Side-chain variants of a minibinder against bacterial thioredoxin

The target was a bacterial thioredoxin, with this sequence: MTELLTKETFLEKVFNFEKNKEWTFEGDVPCIIDFYADWCGPCKAIAPVLEALSEEYGGKINIYKVDTEKEQELSAAFAIRSIPSMLFCPAEGQPQMAQGALPKEQLEKIIEDVLKVTK

The starting design was a minibinder of 83 residues: QTFEEFFDDVDRLANNPELLLEYRDEDVTIFLSVFRNSEGKNFFFLYYQLADEKSQRYLVSDSLREAKRYIRNLYRKVERRRQ

Folding the sequences together gives this model.
């Protein structure tokens, strides 16, 4: 299941930039953060794909969502200029941003290559 | 926009938390913004990407002066690589 993040829960679950000067992932398992808005057609199209991936990976990854209309400062911090955009946060190392409503197969490849997780 | 024009604008962030400043050339893209927490404290978020790297880099400072130093040092490294 996908989960909505706020400023507060982002700090707790992803990256506490109030305590850390450099990227430090807070989670136990890798995650994807879907930056979206309700008015965004492509965002709505990818949402069921992300829900399916969440279930197919069986808790090996977490999929979060950020509402860019409600979390404007958080979106600015990650330079979100277009939506959907997805931040792939591995358990170790730097995150990577992917832009656009990518096909499921491409998302799976990024999960394997960047997050180092297989189904 | 030149780097110096971008750099001169950085001081505006201290009082404008809605701003996202961008500098881009063929070798680097730099974003600078501020995140203000519930206590009113500013955190200056530096997000950048070198053209020859896939990953984005993130640095955060609660000091505008320190953030400016990071940005200047980053740009100096980029200039040296061009030579």
């Amino acid at each position: 299941m996908t989960e909505l993040l706020t400023k507060e829960t982002f700090l707790e679950k992803v990256f506490n930039f109030e305590k850390n000067k450099e990227w430090t992932f807070e989670g136990d398992v890798p995650c994807i953060i879907d930056f979206y808005a309700d008015w965004c057609g492509p965002c709505k199209a990818i949402a069921p794909v992300l829900e399916a991936l969440s279930e197919e990976y069986g808790g090996k990854i977490n999929i979060y969502k950020v509402d860019t209309e409600k979390e404007q400062e958080l979106s600015a911090a990650f330079a979100i200029r277009s939506i959907p955009s997805m931040l792939f946060c591995p358990a170790e190392g730097q995150p990577q941003m992917a832009q656009g409503a990518l096909p499921k197969e491409q998302l799976e490849k990024i999960i394997e290559d960047v997050l180092k997780v297989t189904k | 926009q030149t780097f110096e024009e971008f750099f001169d604008d950085v001081d505006r962030l201290a009082n404008n938390p809605e701003l996202l400043l961008e500098y881009r050339d063929e070798d680097v893209t730099i974003f600078l913004s501020v995140f203000r927490n519930s206590e009113g404290k500013n955190f200056f978020f530096l997000y950048y990407q070198l053209a020859d790297e896939k990953s984005q880099r993130y640095l955060v400072s609660d000091s505008l002066r320190e953030a400016k130093r990071y940005i200047r040092n980053l740009y100096r490294k980029v200039e040296r690589r061009r030579q």

In the starting model, the binder laid its strands across a patch of target helices and loops. The middle of that site was nonpolar, formed by target Phe15, Phe17, Ala77, Phe78 and Ala79. Around it lay the target's charged Lys7, Lys21, Glu73 and Arg81, and to one side its Pro95 to Met97 segment.

Every structure and outcome here came from computation, with predicted interface quality standing in for measured affinity. All mutations were in the binder, and each variant was built on and compared with the reference, meaning the best design up to that point.

The first variant, p.Glu22Thr + p.Phe31Leu + p.Phe35Asp, was predicted to weaken binding. In the reference, binder Glu22 formed a salt bridge with target Arg81, Phe31 rested on target Ala79 and Arg81, and Phe35 lay against target Lys7, Phe17 and Glu73. The variant could not be placed reliably, so its contacts were unknown and no single mutation could be blamed.

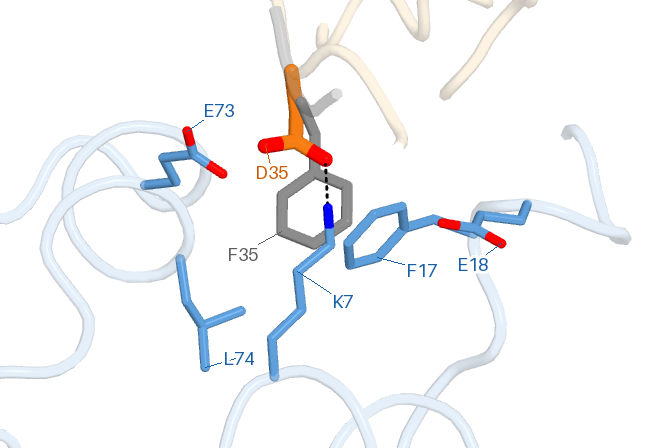
The site of p.Phe35Asp, with the old side chain gray, the new one orange, and target Lys7, Phe17, Glu18, Glu73 and Leu74 blue. Throughout, dashed lines are the polar contacts of just the one model drawn; the discussion ignores those that don't recur across predictions.

With p.Glu22Tyr + p.Phe31Gln + p.Gln56Tyr, predicted binding was about the same. The salt bridge to target Arg81 disappeared, and binder Gln31 and Tyr56 only grazed the target. A new hydrogen bond from binder Ser33 to the backbone of target Ala77 may have helped compensate. The starting design remained the reference.

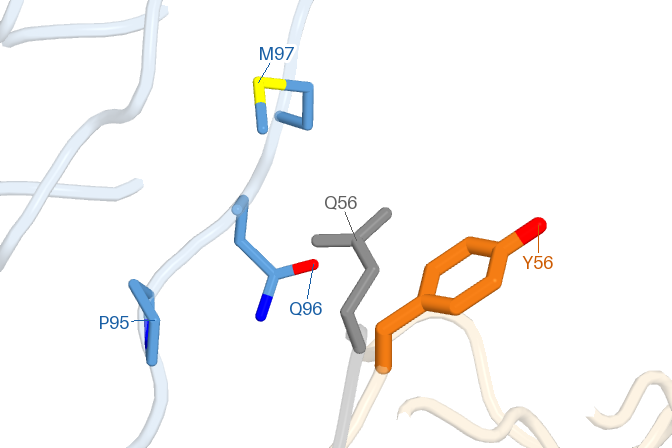
The mutation p.Gln56Tyr beside target Pro95, Gln96 and Met97.

The combination p.Ser33Phe + p.Tyr47Val + p.Val60Pro was predicted to be damaging. Binder Val60, on the fourth strand, had touched target Phe15 and Phe17 and shared a backbone hydrogen bond with target Lys21. Proline lacks an amide hydrogen and fits strands poorly, which offered one possible cause, but there was no dependable model of this complex and the other mutations could also have contributed.

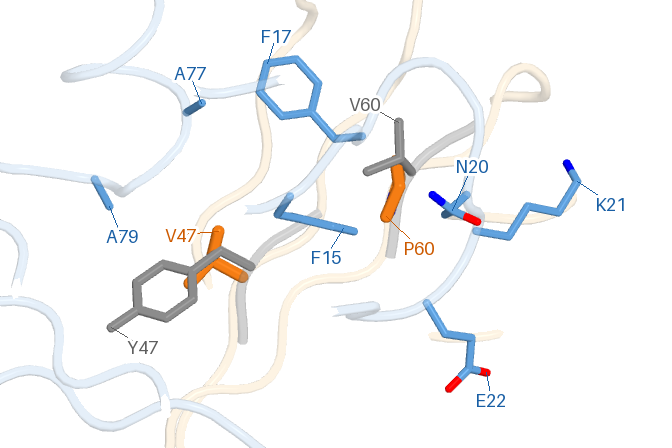
The mutations p.Val60Pro and p.Tyr47Val, with target residues including Phe15, Phe17, Lys21 and Ala79.

On its own, p.Glu66Leu gave weaker predicted binding. Glu66, on the binder's second helix, had paired with target Lys21. Leucine cannot make that salt bridge, a plausible reason for the loss, although the variant's position on the target was left uncertain.

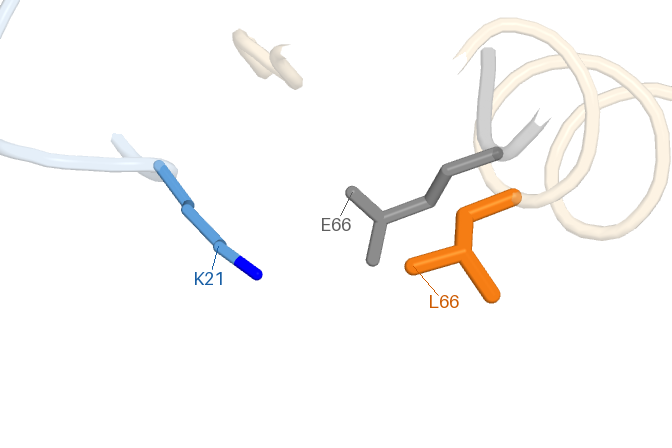
The mutation p.Glu66Leu near target Lys21.

The variant p.Tyr58Ile was predicted to bind better and became the reference. On the binder's fourth strand, tyrosine had contacted target Phe78 and Pro95. Isoleucine kept Phe78 and met target Trp23 in place of Pro95. A compact, branched side chain, of a kind that favors strands, apparently suited these aromatic neighbors.

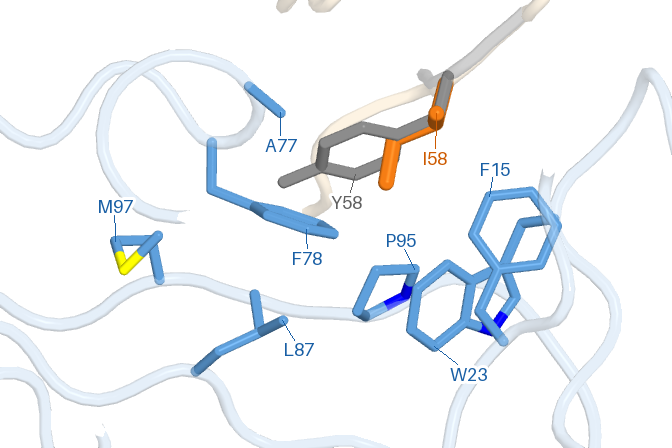
The mutation p.Tyr58Ile among target residues including Trp23, Phe78 and Pro95.

With p.Tyr47Ile, the modelled interface improved, and this mutation was carried forward too. On the binder's third strand, tyrosine had touched target Phe78 and Ala79, whereas isoleucine touched only Phe78. Binder Gln56 lost a hydrogen bond to the backbone of target Met97, but binder Ser33 and Phe35 settled against target Ala77, the serine also bonding to its backbone. The smaller residue may have let the neighboring strand approach more closely.

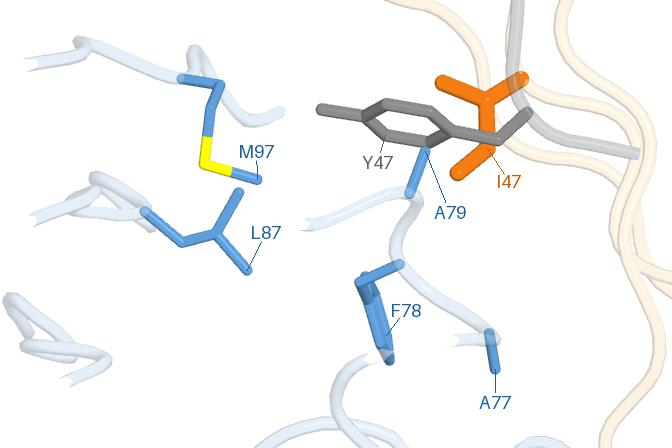
The mutation p.Tyr47Ile with target Ala77, Phe78, Ala79, Leu87 and Met97.

Next, p.Phe45Tyr + p.Ser55Leu + p.Val60Trp was predicted to be severely damaging. Binder Phe45 and Val60 had together covered target Phe15, Phe17, Ala77 and Phe78, while binder Ser55 lay against target Gln96. An added hydroxyl and a bulky indole might have overfilled the nonpolar center, but no trustworthy arrangement emerged to check that idea.

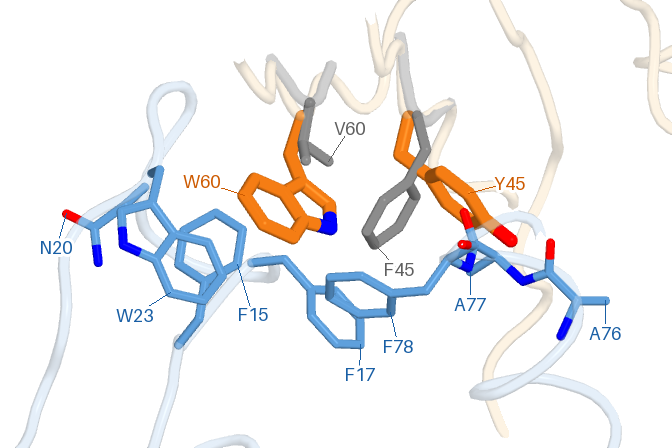
The mutations p.Val60Trp and p.Phe45Tyr, laid onto the earlier design's pose, near target residues including Phe15, Phe17 and Phe78.

Taken alone, p.Phe35Asp was predicted to weaken binding greatly. The ring, on the binder's second strand, had spanned target Lys7, Phe17, Glu73, Leu74 and Ala77. Aspartate made a salt bridge with Lys7, but gave up the packing and brought its negative charge close to Glu73. The new ion pair was seemingly poor compensation for lost nonpolar contact and likely repulsion.

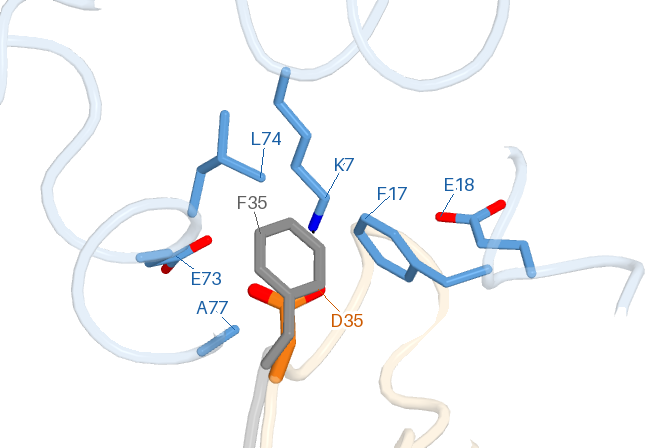
The mutation p.Phe35Asp facing target residues including Lys7, Phe17, Glu73 and Leu74.

The modelled interface deteriorated with p.Ser33Asp + p.Ser55Leu + p.Glu66His. Binder Leu55 reached target Ala98 and Ile110 as well as Gln96, but Asp33 lost the hydrogen bond to target Ala77, and His66 lost the salt bridge to target Lys21. The binder also shifted, taking its Leu20 and Phe31 off target Ala79. Those losses probably outweighed the added packing.

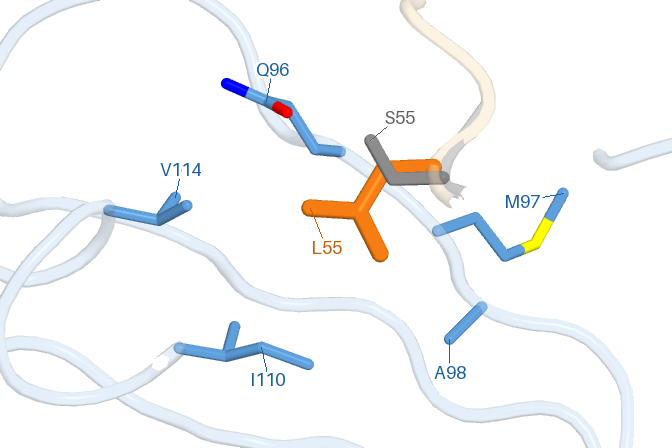
The mutation p.Ser55Leu, with the old binder laid onto the new pose, near target residues including Gln96, Ala98 and Ile110.

The set p.Phe35Leu + p.Ser55Asp + p.Gln56His was predicted to be tolerated, leaving the reference unchanged. Binder Leu35 kept the ring's partners except target Ala77, suggesting that another hydrophobic residue could serve here. In the binder's loop, Asp55 hydrogen-bonded to target Gln96, while His56 kept the backbone bond to target Pro95 and added contact with target Met97.

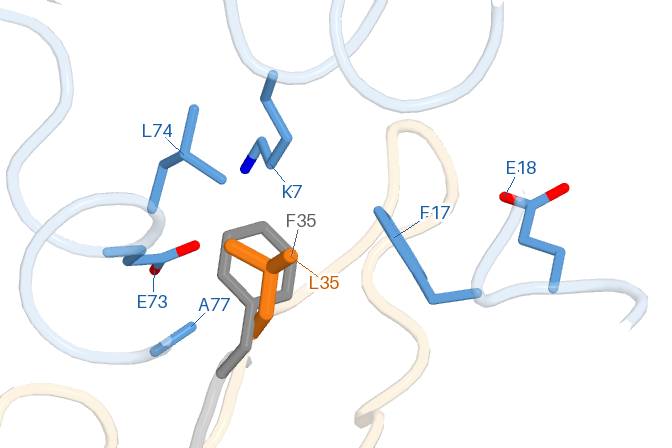
The mutation p.Phe35Leu against target residues including Lys7, Phe17, Glu73 and Leu74.

For p.Glu66Tyr, predicted binding was much weaker. Tyrosine found no lasting partner, the salt bridge to target Lys21 was gone, and the binder moved, losing packing on target Ala77 and Ala79 while picking up contacts elsewhere. Together with the leucine result, this pointed to a need for negative charge at binder position 66.

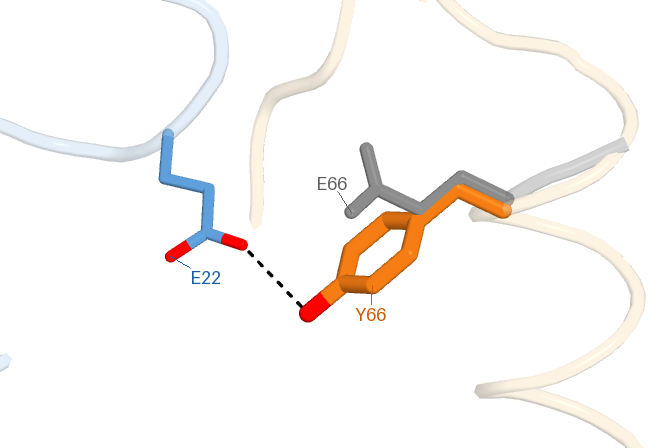
The mutation p.Glu66Tyr near target Glu22, with the old binder laid onto the new pose.

The variant p.Leu20Met was predicted to bind worse. In this binder loop, both leucine and methionine lay against target Ala79 and Arg81, so the contacts did not explain the difference.

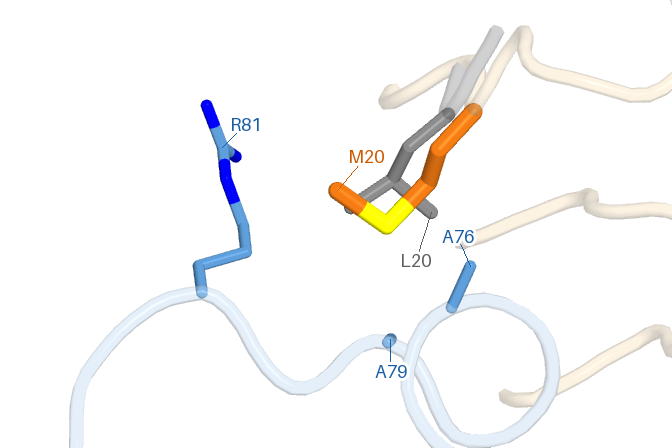
The mutation p.Leu20Met beside target Ala76, Ala79 and Arg81.

The mutation p.Ile47Met left predicted binding essentially unchanged and was not kept. Methionine still met target Phe78. Binder Ser33 and Phe35 lost their hold on target Ala77, while binder Ser55 and Gln56 gained contact with target Gln94 and Met97, respectively, in what looked like an even trade.

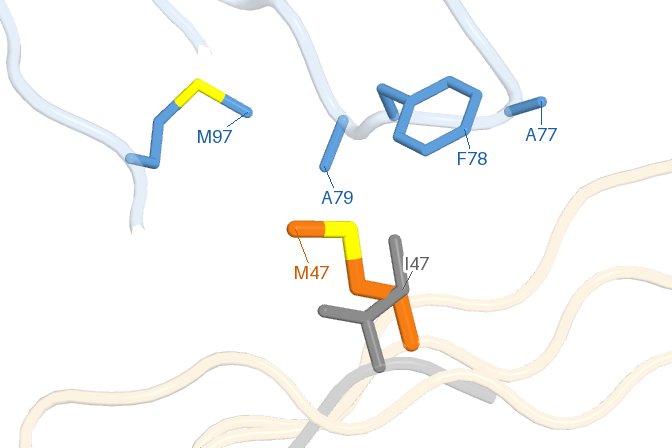
The mutation p.Ile47Met with target Ala77, Phe78, Ala79 and Met97.

With p.Leu20Ala + p.Phe31Tyr + p.Lys54Glu, the modelled interface deteriorated sharply. Binder Ala20 no longer reached target Ala79 and Arg81, although binder Tyr31 touched both. Glu54 lost the lysine's marginal contact with target Gln96, and the backbone bond between binder Gln56 and target Pro95 also went. Shortening residue 20 was a plausible cause, but it was not tested separately.

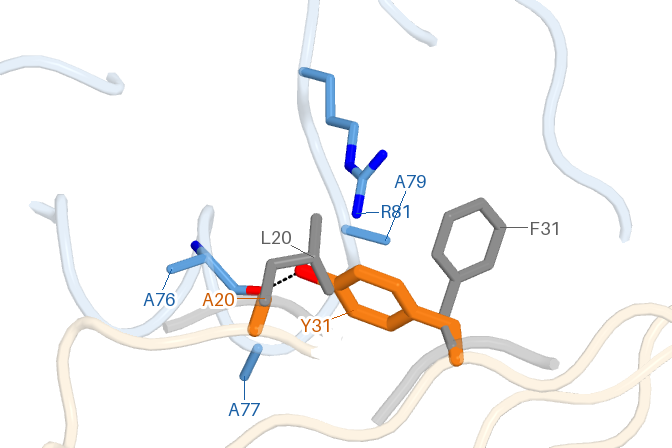
The mutations p.Phe31Tyr and p.Leu20Ala near target Ala76, Ala77, Ala79 and Arg81.

The pair p.Leu20Ile + p.Gln56Ile was predicted to strengthen binding greatly, and this variant became the reference. Binder Ile20 kept target Ala79 and Arg81 and added Ala76. In another binder loop, Ile56 preserved the backbone bond to target Pro95 while nestling against that proline and target Met97. Both mutations extended nonpolar contact, which probably helped, though their shares of the gain could not be separated.

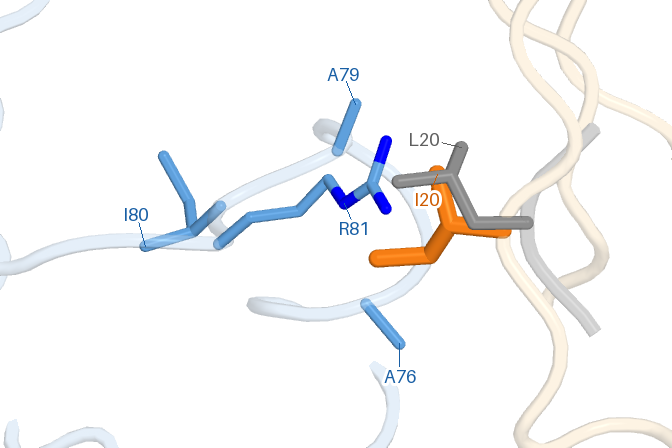
The mutation p.Leu20Ile beside target Ala76, Ala79, Ile80 and Arg81.

The combination p.Phe45Ile + p.Leu59Gln was predicted to be neutral and was not carried forward. Binder Ile45 held on to target Phe17 and Ala77 but lost Phe78. Binder Gln59 exchanged the leucine's contact with target Glu22 for a hydrogen bond to the backbone of target Lys21. Gains and losses appeared to balance.

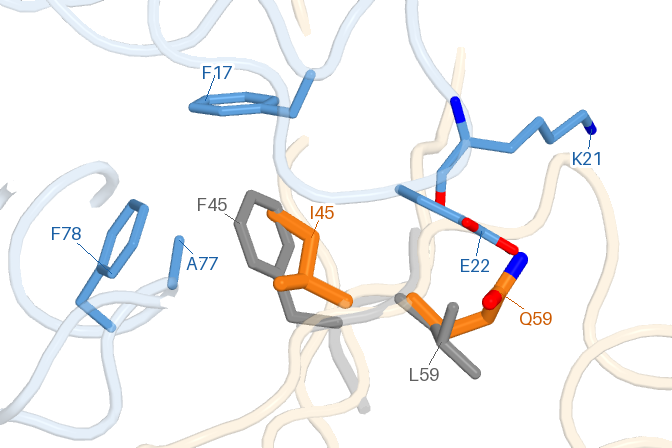
The mutations p.Phe45Ile and p.Leu59Gln with target Phe17, Lys21, Glu22, Ala77 and Phe78.

The set p.Leu32Ala + p.Leu46Val + p.Leu59Phe was predicted to be advantageous and gave the new reference. Binder Phe59 lay against target Lys21, where leucine had met target Glu22, and binder Asn37 gained a hydrogen bond to target Glu18. An aromatic ring can pack well along a lysine side chain. Binder positions 32 and 46 had no persistent target contact before or after, but could have acted through the fold, so the credit belonged to the set.

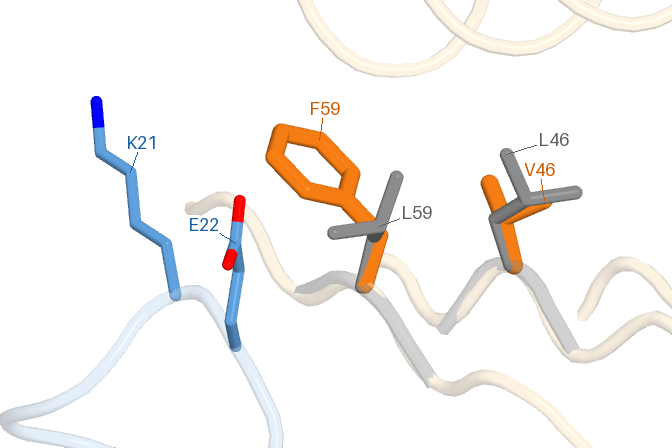
The mutations p.Leu59Phe and p.Leu46Val, with target Lys21 and Glu22.

That variant was the best overall, with a confidently modelled interface and far stronger predicted binding than the start. It carried p.Leu20Ile + p.Leu32Ala + p.Leu46Val + p.Tyr47Ile + p.Gln56Ile + p.Tyr58Ile + p.Leu59Phe, giving this sequence: QTFEEFFDDVDRLANNPELILEYRDEDVTIFASVFRNSEGKNFFFVIYQLADEKSIRIFVSDSLREAKRYIRNLYRKVERRRQ

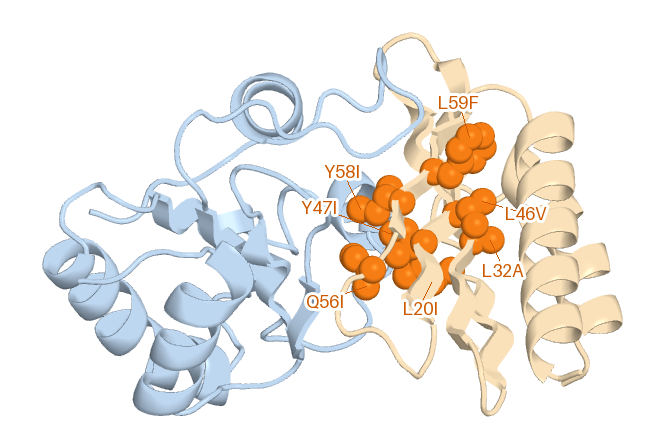
The whole final complex, with the target pale blue, the binder pale orange, and side chains that differ from the start as orange spheres.

What, then, did this target want from a binder? The predictions favored a hydrophobic strand face over its aromatic patch, carried by binder Phe35, Phe45, Ile47, Ile58 and Val60. Isoleucine was preferred to tyrosine at both 47 and 58, beside target Phe78. Methionine was tolerated at 47, as were leucine at 35 and isoleucine at 45 within combinations.

Around that center, the predictions favored binder Glu66 opposite target Lys21, and isoleucines at loop positions 20 and 56, tested together. The best model also had backbone bonds from binder residues 56 and 60 to target Pro95 and Lys21, a small hydrogen-bonding serine at 33, and phenylalanine at 59. Its salt bridge from Glu22 to target Arg81 seemed more dispensable.

The clearest things to avoid, by these predictions, were aspartate at binder position 35, loss of the negative charge at 66, and methionine at 20. Proline or tryptophan at 60, tyrosine at 45, phenylalanine or aspartate at 33, and alanine at 20 were also suspect, though each was seen only alongside other mutations.